# Substitutions in a minibinder against an anti-sigma factor antagonist

Our target was the anti-sigma factor antagonist from a Thermoleophilaceae bacterium.

Target sequence: MKLFSVEIAQRDGGIDVALSGEIDLSTIEELQERLKTPLEDDPGLIVLDLREVSFLDSSGLRLILRLNKRQEEGGGRLVLVRGGRRVARVLEVTGTDRQLEQVDDPAEIAAP

Starting minibinder: SKEELQKIIKEVKKSLPSFSPEQLQEYIQIFTEFIANGIELSEVEKLLDLILKQFDKKEEEEEQ

In silico complex, binder last:
Amino acid sequence: MKLFSVEIAQRDGGIDVALSGEIDLSTIEELQERLKTPLEDDPGLIVLDLREVSFLDSSGLRLILRLNKRQEEGGGRLVLVRGGRRVARVLEVTGTDRQLEQVDDPAEIAAP
Amino acid sequence: SKEELQKIIKEVKKSLPSFSPEQLQEYIQIFTEFIANGIELSEVEKLLDLILKQFDKKEEEEEQ
């Protein structure tokens, strides 16, 4: 069982946010709190790494969509590193995968 | 509108067990749009999760 965690690292022109465990009502407030200060710096690129995420509910989906809208409105980018089957399925059945930039490997992401 | 949202919530609560997979997909898109447009009612999220769960269940039954 993977415990919920958020690891945030600086990258050229943005941040890498690596998530692990379940993203749901029990963890979403901690995630939002951890993101608060990095987001105040208005990073141009946010890489949200879902590879270690085991579950994503509608609260996690809301966070992702709001973050994407924030980045689009600010002229920046949000890029997801694709998670496993469960997480990818949520994005697929909601149709949000077509709105979100996704890659299989963070090395594919060029600096802004 | 708020009134339209409440009507949709009421319909889903009433009829969720009887929705076809096509109706479930339609409501998934509707509730996802509510979330994407900034609706912050916890009931919207709760219902989306229930709809998603039921949609996954019906897809599993269909593929078996």
């Amino acid at each position: 069982m993977k415990l919920f965690s958020v690891e945030i690292a600086q990258r050229d022109g943005g941040i890498d946010v690596a998530l692990s465990g379940e993203i749901d009502l029990s963890t979403i407030e901690e995630l939002q709190e951890r993101l608060k200060t990095p987001l105040e710096d208005d990073p141009g690129l946010i890489v949200l790494d879902l590879r270690e995420v085991s579950f994503l509910d509608s609260s996690g989906l809301r966070l992702i969509l709001r973050l994407n809208k924030r980045q689009e409105e600010g002229g920046g980018r949000l890029v997801l590193v694709r998670g496993g089957r469960r997480v990818a399925r949520v994005l697929e059945v909601t149709g949000t995968d077509r709105q979100l930039e996704q890659v299989d490997d963070p090395a594919e992401i060029a600096a802004p | 509108s708020k009134e339209e949202l409440q009507k949709i919530i009421k319909e889903v609560k009433k009829s969720l067990p009887s929705f076809s997979p096509e109706q479930l997909q339609e409501y998934i898109q509707i509730f996802t749009e509510f979330i994407a447009n900034g609706i912050e009612l916890s009931e919207v999220e709760k219902l989306l999760d229930l709809i998603l769960k039921q949609f996954d269940k019906k897809e599993e039954e269909e593929e078996q």

Every structure and outcome here was predicted by computer, and none was measured in a laboratory.

## 1. E40F

The first mutant, E40F in a binder loop, was expected to hurt. Glu40 had formed a salt bridge with the target's Arg66, whereas phenylalanine lay against target Arg62. A ring can rest on an arginine but cannot balance its charge, which was probably a poor trade in this setting. The starting design remained our baseline.

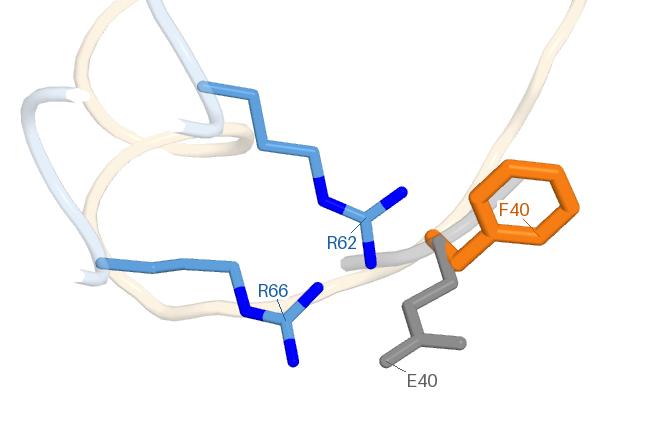
E40F is shown near target Arg62 and Arg66, with the old side chain gray, the new one orange and target residues blue. Each close-up shows one of several predicted models, with close polar atoms joined by dashes; a bond that most other predictions lack is treated as absent in the text.

## 2. L41E/D49K/F55Y/E59K

Next came L41E/D49K/F55Y/E59K, spanning the loop and helix 3, and it was expected to hurt badly. In the baseline, Leu41 grazed target Arg62, Asp49 hydrogen-bonded to target Ser58, Phe55 leaned on target Val93, and Glu59 paired with target Arg89. The mutant could not be placed reliably. Lys59 may have repelled that arginine, but we could not blame any single substitution.

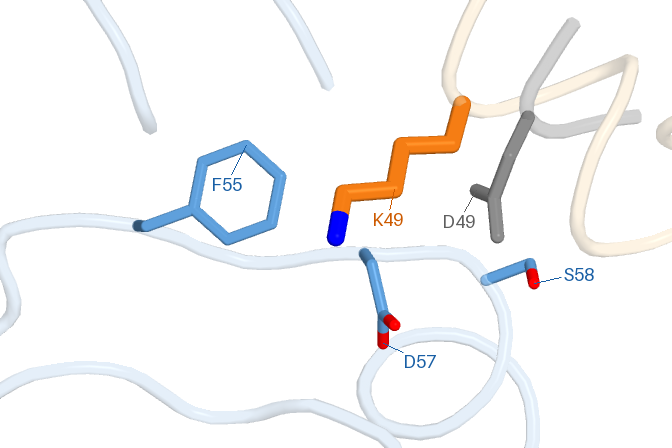
D49K appears with the target's Phe55, Asp57 and Ser58.

## 3. F55E

F55E, in helix 3, was also expected to hurt a great deal. The binder's Phe55 had covered target Val93, and with glutamate there, no trustworthy complex emerged. Valine offers a charged group nothing in exchange for shedding its water, so this spot probably needed a largely nonpolar partner.

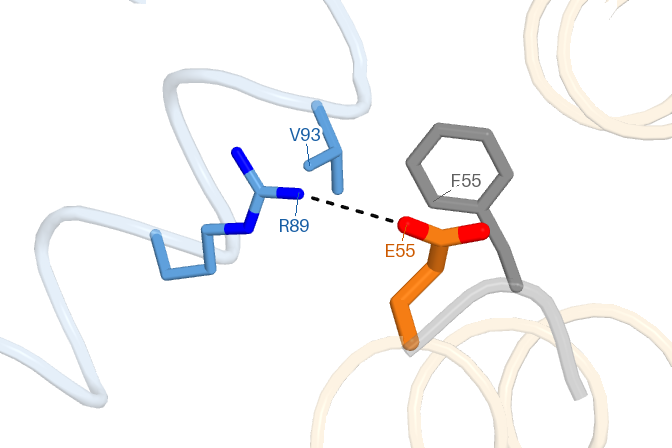
F55E is drawn beside target Arg89 and Val93.

## 4. L48A

Trimming a helix 3 side chain with L48A was expected to hurt severely. Leu48 had rested against target Ser58, and the alanine mutant's position on the target was uncertain. That contact may sound modest, but a methyl group presumably left a gap where leucine had supported the interface or the binder's own fold.

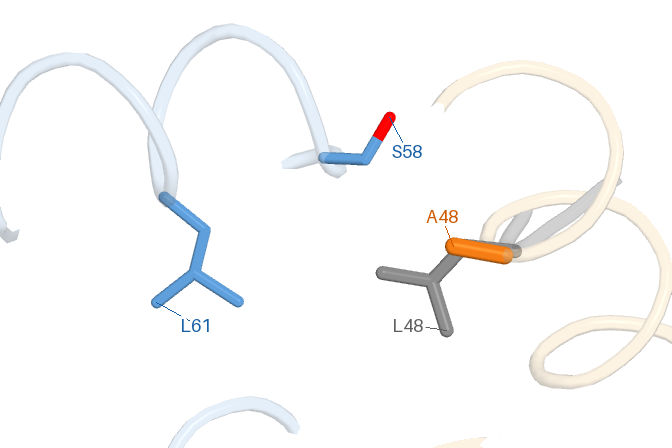
L48A is shown with target Ser58 and Leu61.

## 5. T32Q

Over in helix 2, T32Q was expected to hurt heavily. The binder's Thr32 had sat against target Thr94, while the mutant had no dependable bound arrangement. Both side chains are polar and uncharged, so shape was the likelier problem: the longer glutamine may not have fitted where compact threonine did.

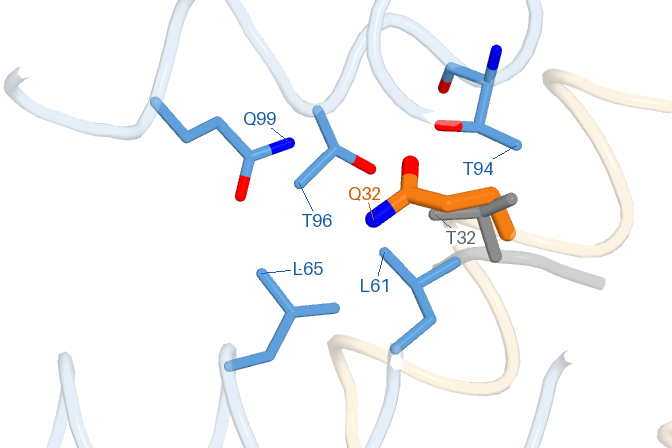
T32Q appears among target Leu61, Leu65, Thr94, Thr96 and Gln99.

## 6. E33D

One residue along, E33D was expected to help, and it entered the baseline. The substitution kept the negative charge and shortened the side chain by one carbon. Why did that matter? Neither Glu33 nor Asp33 touched the target consistently, so the contacts gave us no answer.

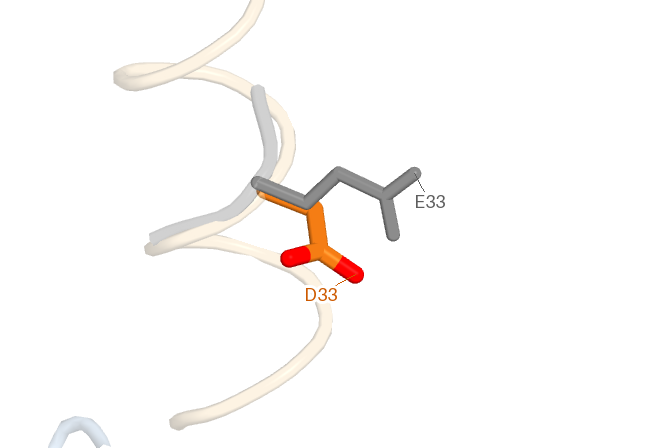
E33D is shown with no target residue close enough to draw.

## 7. L52F

Against that new baseline, L52F in helix 3 was expected to hurt greatly. Leu52 had only brushed target Val93 and Thr94, and phenylalanine pressed against both, as well as target Val90. But notice what happened elsewhere: binder Glu45 lost its packing against target Arg62, and binder Asp49 its packing against target Ser58. The ring may have gained local contact by levering the helix out of position.

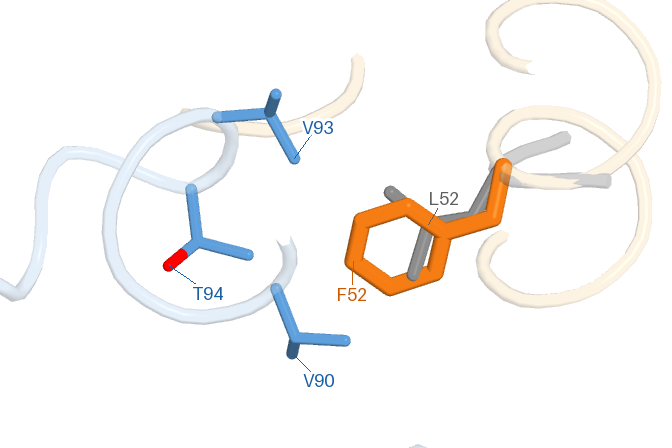
L52F is drawn with target Val90, Val93 and Thr94.

## 8. E40D

Back in the loop, E40D was expected to hurt, and it was dropped. Glu40's salt bridge to target Arg66 gave way to one between Asp40 and target Arg62. Negative charge alone was evidently not enough, and the shorter side chain perhaps suited the loop's geometry less well.

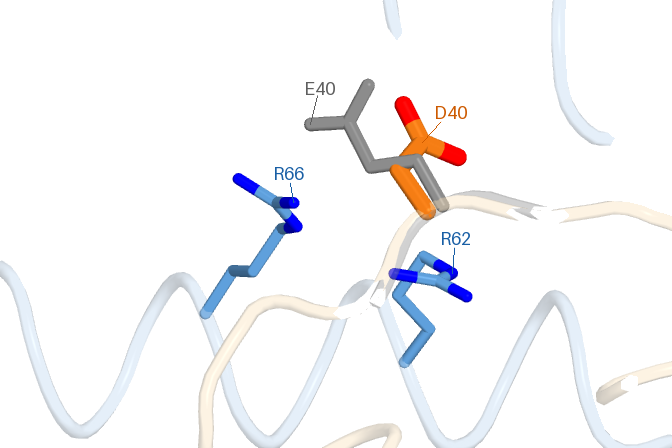
E40D appears beside target Arg62 and Arg66.

## 9. I39P

The neighboring loop substitution, I39P, was expected to help and was carried forward. Ile39 had skimmed target Arg62, and proline was just as lightly in touch with target Arg66. The gains came at binder Ile35, which now nestled against target Ser58 and Leu61 and made a backbone hydrogen bond to Arg66. Proline restricts the backbone, so it may have shaped the loop in a way that seated helix 2 better.

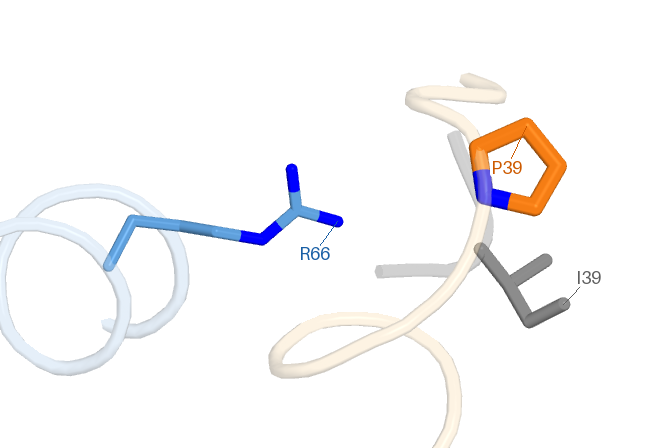
I39P is shown near target Arg66.

## 10. E45R

E45R reversed a charge in helix 3 and was expected to hurt, so Glu45 stayed. Arginine kept the backbone hydrogen bond to target Ser58 and the contact with target Ser59, but lost the packing and salt bridge with target Arg62. Meanwhile, the backbones of binder Ile35 and Gly38 switched their hydrogen bonds from target Arg66 to Arg62, and Ile35 came away from Ser58. A positive charge probably sat poorly beside Arg62.

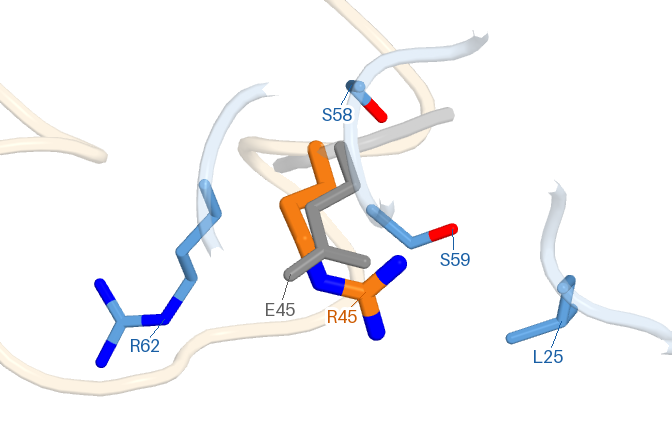
E45R is drawn with target Leu25, Ser58, Ser59 and Arg62.

## 11. F55Y

On its own, F55Y was expected to make little difference, and the baseline kept Phe55. Tyrosine lay against target Val93 just as phenylalanine had. Recall how poorly glutamate fared here: the ring seemed to be what counted, with an added hydroxyl tolerated.

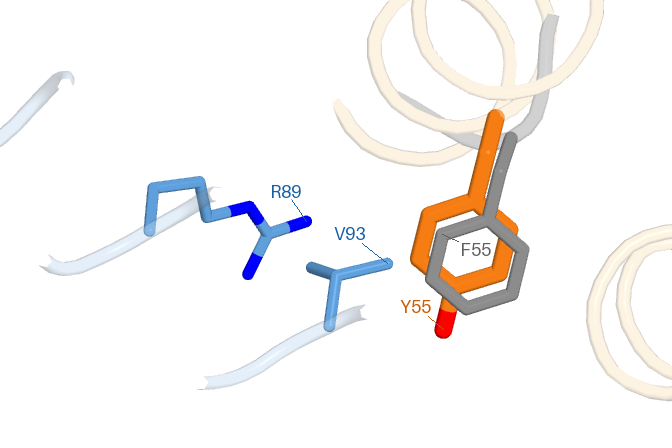
F55Y appears with target Arg89 and Val93.

## 12. I35A/E40F/V44A/E45L

The combination I35A/E40F/V44A/E45L was expected to help, and all four substitutions joined the baseline. In helix 2, Ala35 gave up isoleucine's packing against target Ser58, Leu61 and Arg62, and its backbone hydrogen bond moved from target Arg66 to Arg62. In helix 3, Ala44, like the valine before it, had no lasting contact with the target.

Glu40 and Glu45 had by now both been salt-bridged to target Arg62, and their replacements kept nonpolar contact with it. Phe40 also reached target Leu25, while Leu45 lay over target Ser58 and Ser59 and retained the backbone hydrogen bond to Ser58. Elsewhere, binder Gly38 gained a backbone hydrogen bond to Arg62, and binder Gln25 lost its bond to the backbone of target Val93.

One reading is that nonpolar packing and backbone hydrogen bonds together held Arg62 better than the salt bridges had. Remember that E40F alone was expected to hurt the starting design, so context probably mattered, and no single substitution could take the credit.

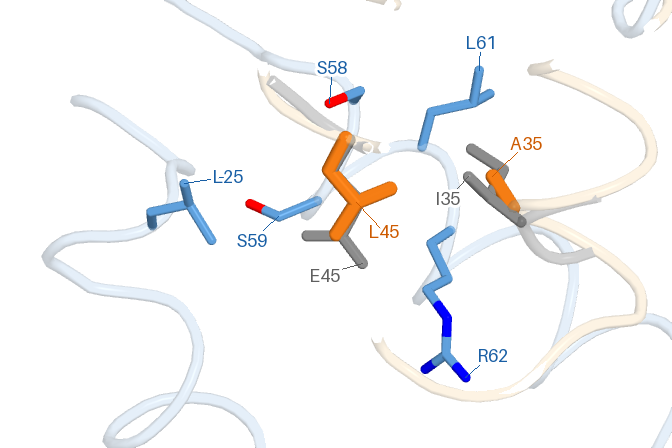
E45L and I35A are shown with target Leu25, Ser58, Ser59, Leu61 and Arg62.

## 13. K46V

K46V, in helix 3, was expected neither to help nor to hurt, and it was not kept. Lys46 had rested on target Leu25, whereas valine only grazed that leucine and target Ser58. Apparently neither lysine's reach nor its charge was essential.

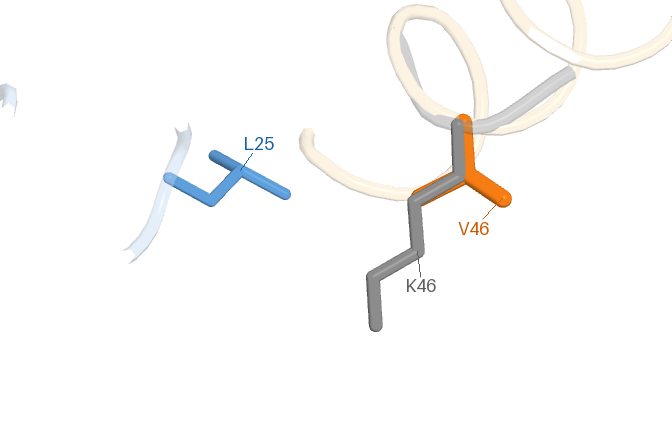
K46V is drawn beside target Leu25.

## 14. L52I

With L52I, no real change was expected, and Leu52 remained. In this baseline, leucine sat against target Val93 and Thr94. Isoleucine kept only the Val93 contact, while binder Asp49 gained packing against target Asp57. A side chain of the same size and nonpolar character seemed acceptable despite its different branching.

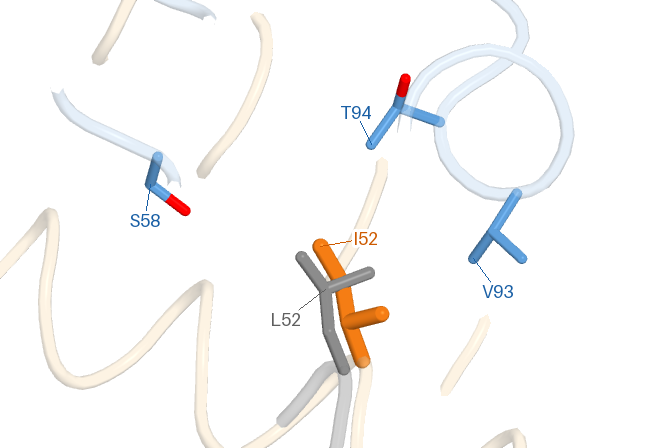
L52I appears with target Ser58, Val93 and Thr94.

## 15. F55Y

F55Y returned on the newer baseline and was again expected to be about neutral. Either ring covered target Val93, and the mutant also brought binder Asp49 against target Asp57. The hydroxyl still offered no evident advantage, so phenylalanine stayed.

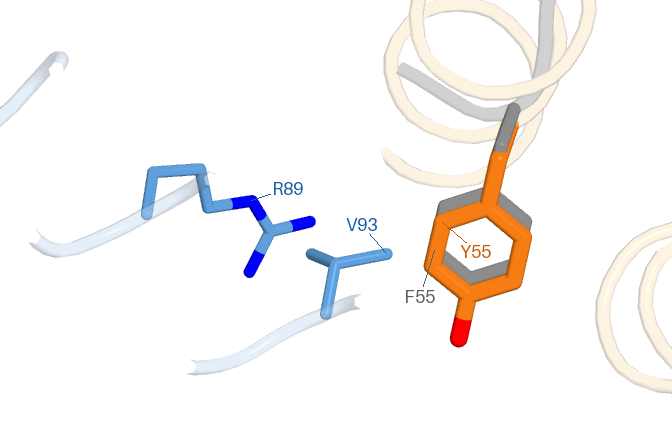
F55Y is shown near target Arg89 and Val93.

## 16. L52Y

L52Y was expected to hurt substantially and was set aside. Tyrosine kept leucine's contact with target Val93 but exchanged target Thr94 for Val90. Both aromatic residues tried here had fared poorly while isoleucine was tolerated, which suggested too little room for a ring.

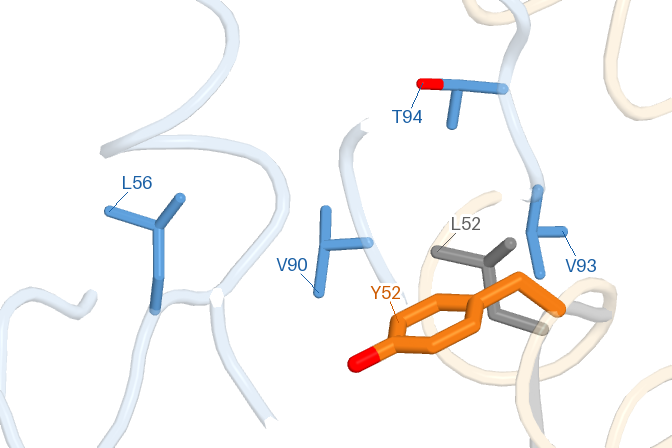
L52Y is drawn among target Leu56, Val90, Val93 and Thr94.

## 17. P39L/F40K/D49E/E59F

Changing the loop and helix 3 with P39L/F40K/D49E/E59F was expected to hurt badly. In the baseline, Pro39 brushed target Arg62, Phe40 lay against target Leu25 and Arg62, Asp49 hydrogen-bonded to target Ser58, and Glu59 paired with target Arg89. The mutant yielded no credible placement. A lysine near Arg62 or the removal of the salt bridge could have contributed, but the effects could not be separated.

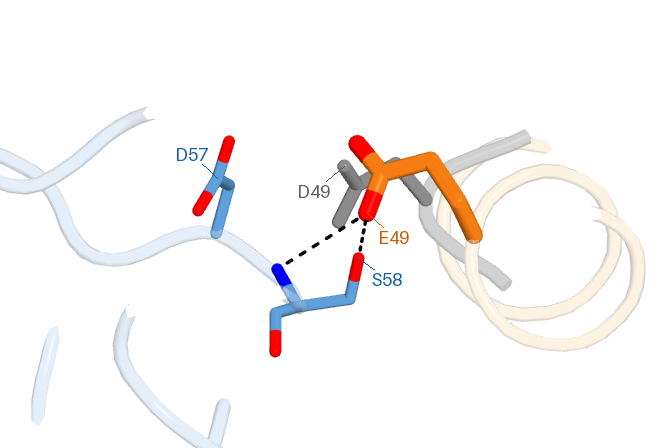
D49E appears beside target Asp57 and Ser58.

## 18. L45A/D49Y/D56L/E59Q

L45A/D49Y/D56L/E59Q, all in helix 3, was expected to hurt severely, and the baseline stood. Leu45 had covered target Ser58, Ser59 and Arg62, Asp49 had hydrogen-bonded to Ser58, and binder Asp56 and Glu59 had formed salt bridges with target Arg89. How the mutant would sit was unresolved. It plausibly weakened both ends of the helix's hold, although no substitution could be singled out.

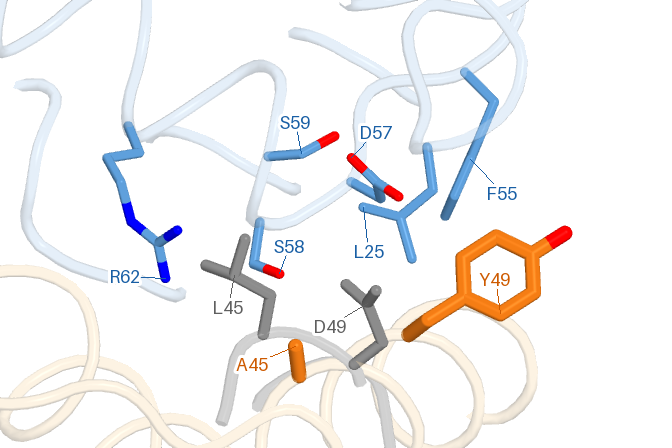
D49Y and L45A are shown with the target's Leu25, Phe55, Asp57, Ser58, Ser59 and Arg62.

## What the predictions favored

The best design was mutant 12, carrying E33D/I35A/I39P/E40F/V44A/E45L relative to the start. Together these substitutions were expected to help greatly, and the interface was predicted with confidence.

Final minibinder: SKEELQKIIKEVKKSLPSFSPEQLQEYIQIFTDFAANGPFLSEALKLLDLILKQFDKKEEEEEQ

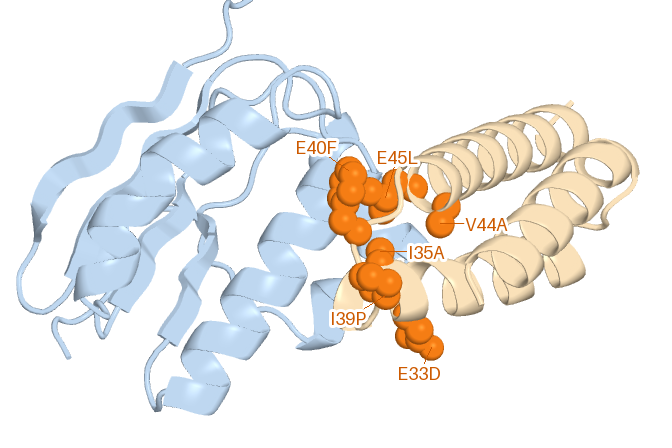
The whole final complex is shown with the target pale blue, the binder pale orange and side chains that differ from the start as orange spheres.

So what did this target want? Around its Val93 and Thr94, the predictions favored closely fitted, mostly nonpolar binder side chains: Ile28, a compact Thr32, leucine or isoleucine at 52, and phenylalanine or tyrosine at 55. At target Ser58, they favored the bulk of binder Leu48. Binder Asp49 hydrogen-bonded there despite the like charge of nearby target Asp57, and binder Asp56 and Glu59 paired with target Arg89, although none of these acids was changed alone.

Around target Arg62 and Arg66, the predictions favored a loop containing Pro39, with backbone hydrogen bonds from binder Ala35, Ala36 and Gly38. Nonpolar Phe40 and Leu45 were favored against Arg62 as part of a set with the small Ala35 and Ala44. Asp33 was preferred for reasons the contacts did not reveal.

As for what to avoid in the binder, the predictions argued against glutamine at 32, arginine at 45, alanine at 48, a ring at 52 and glutamate at 55, and against replacing Glu40 with aspartate or phenylalanine in isolation.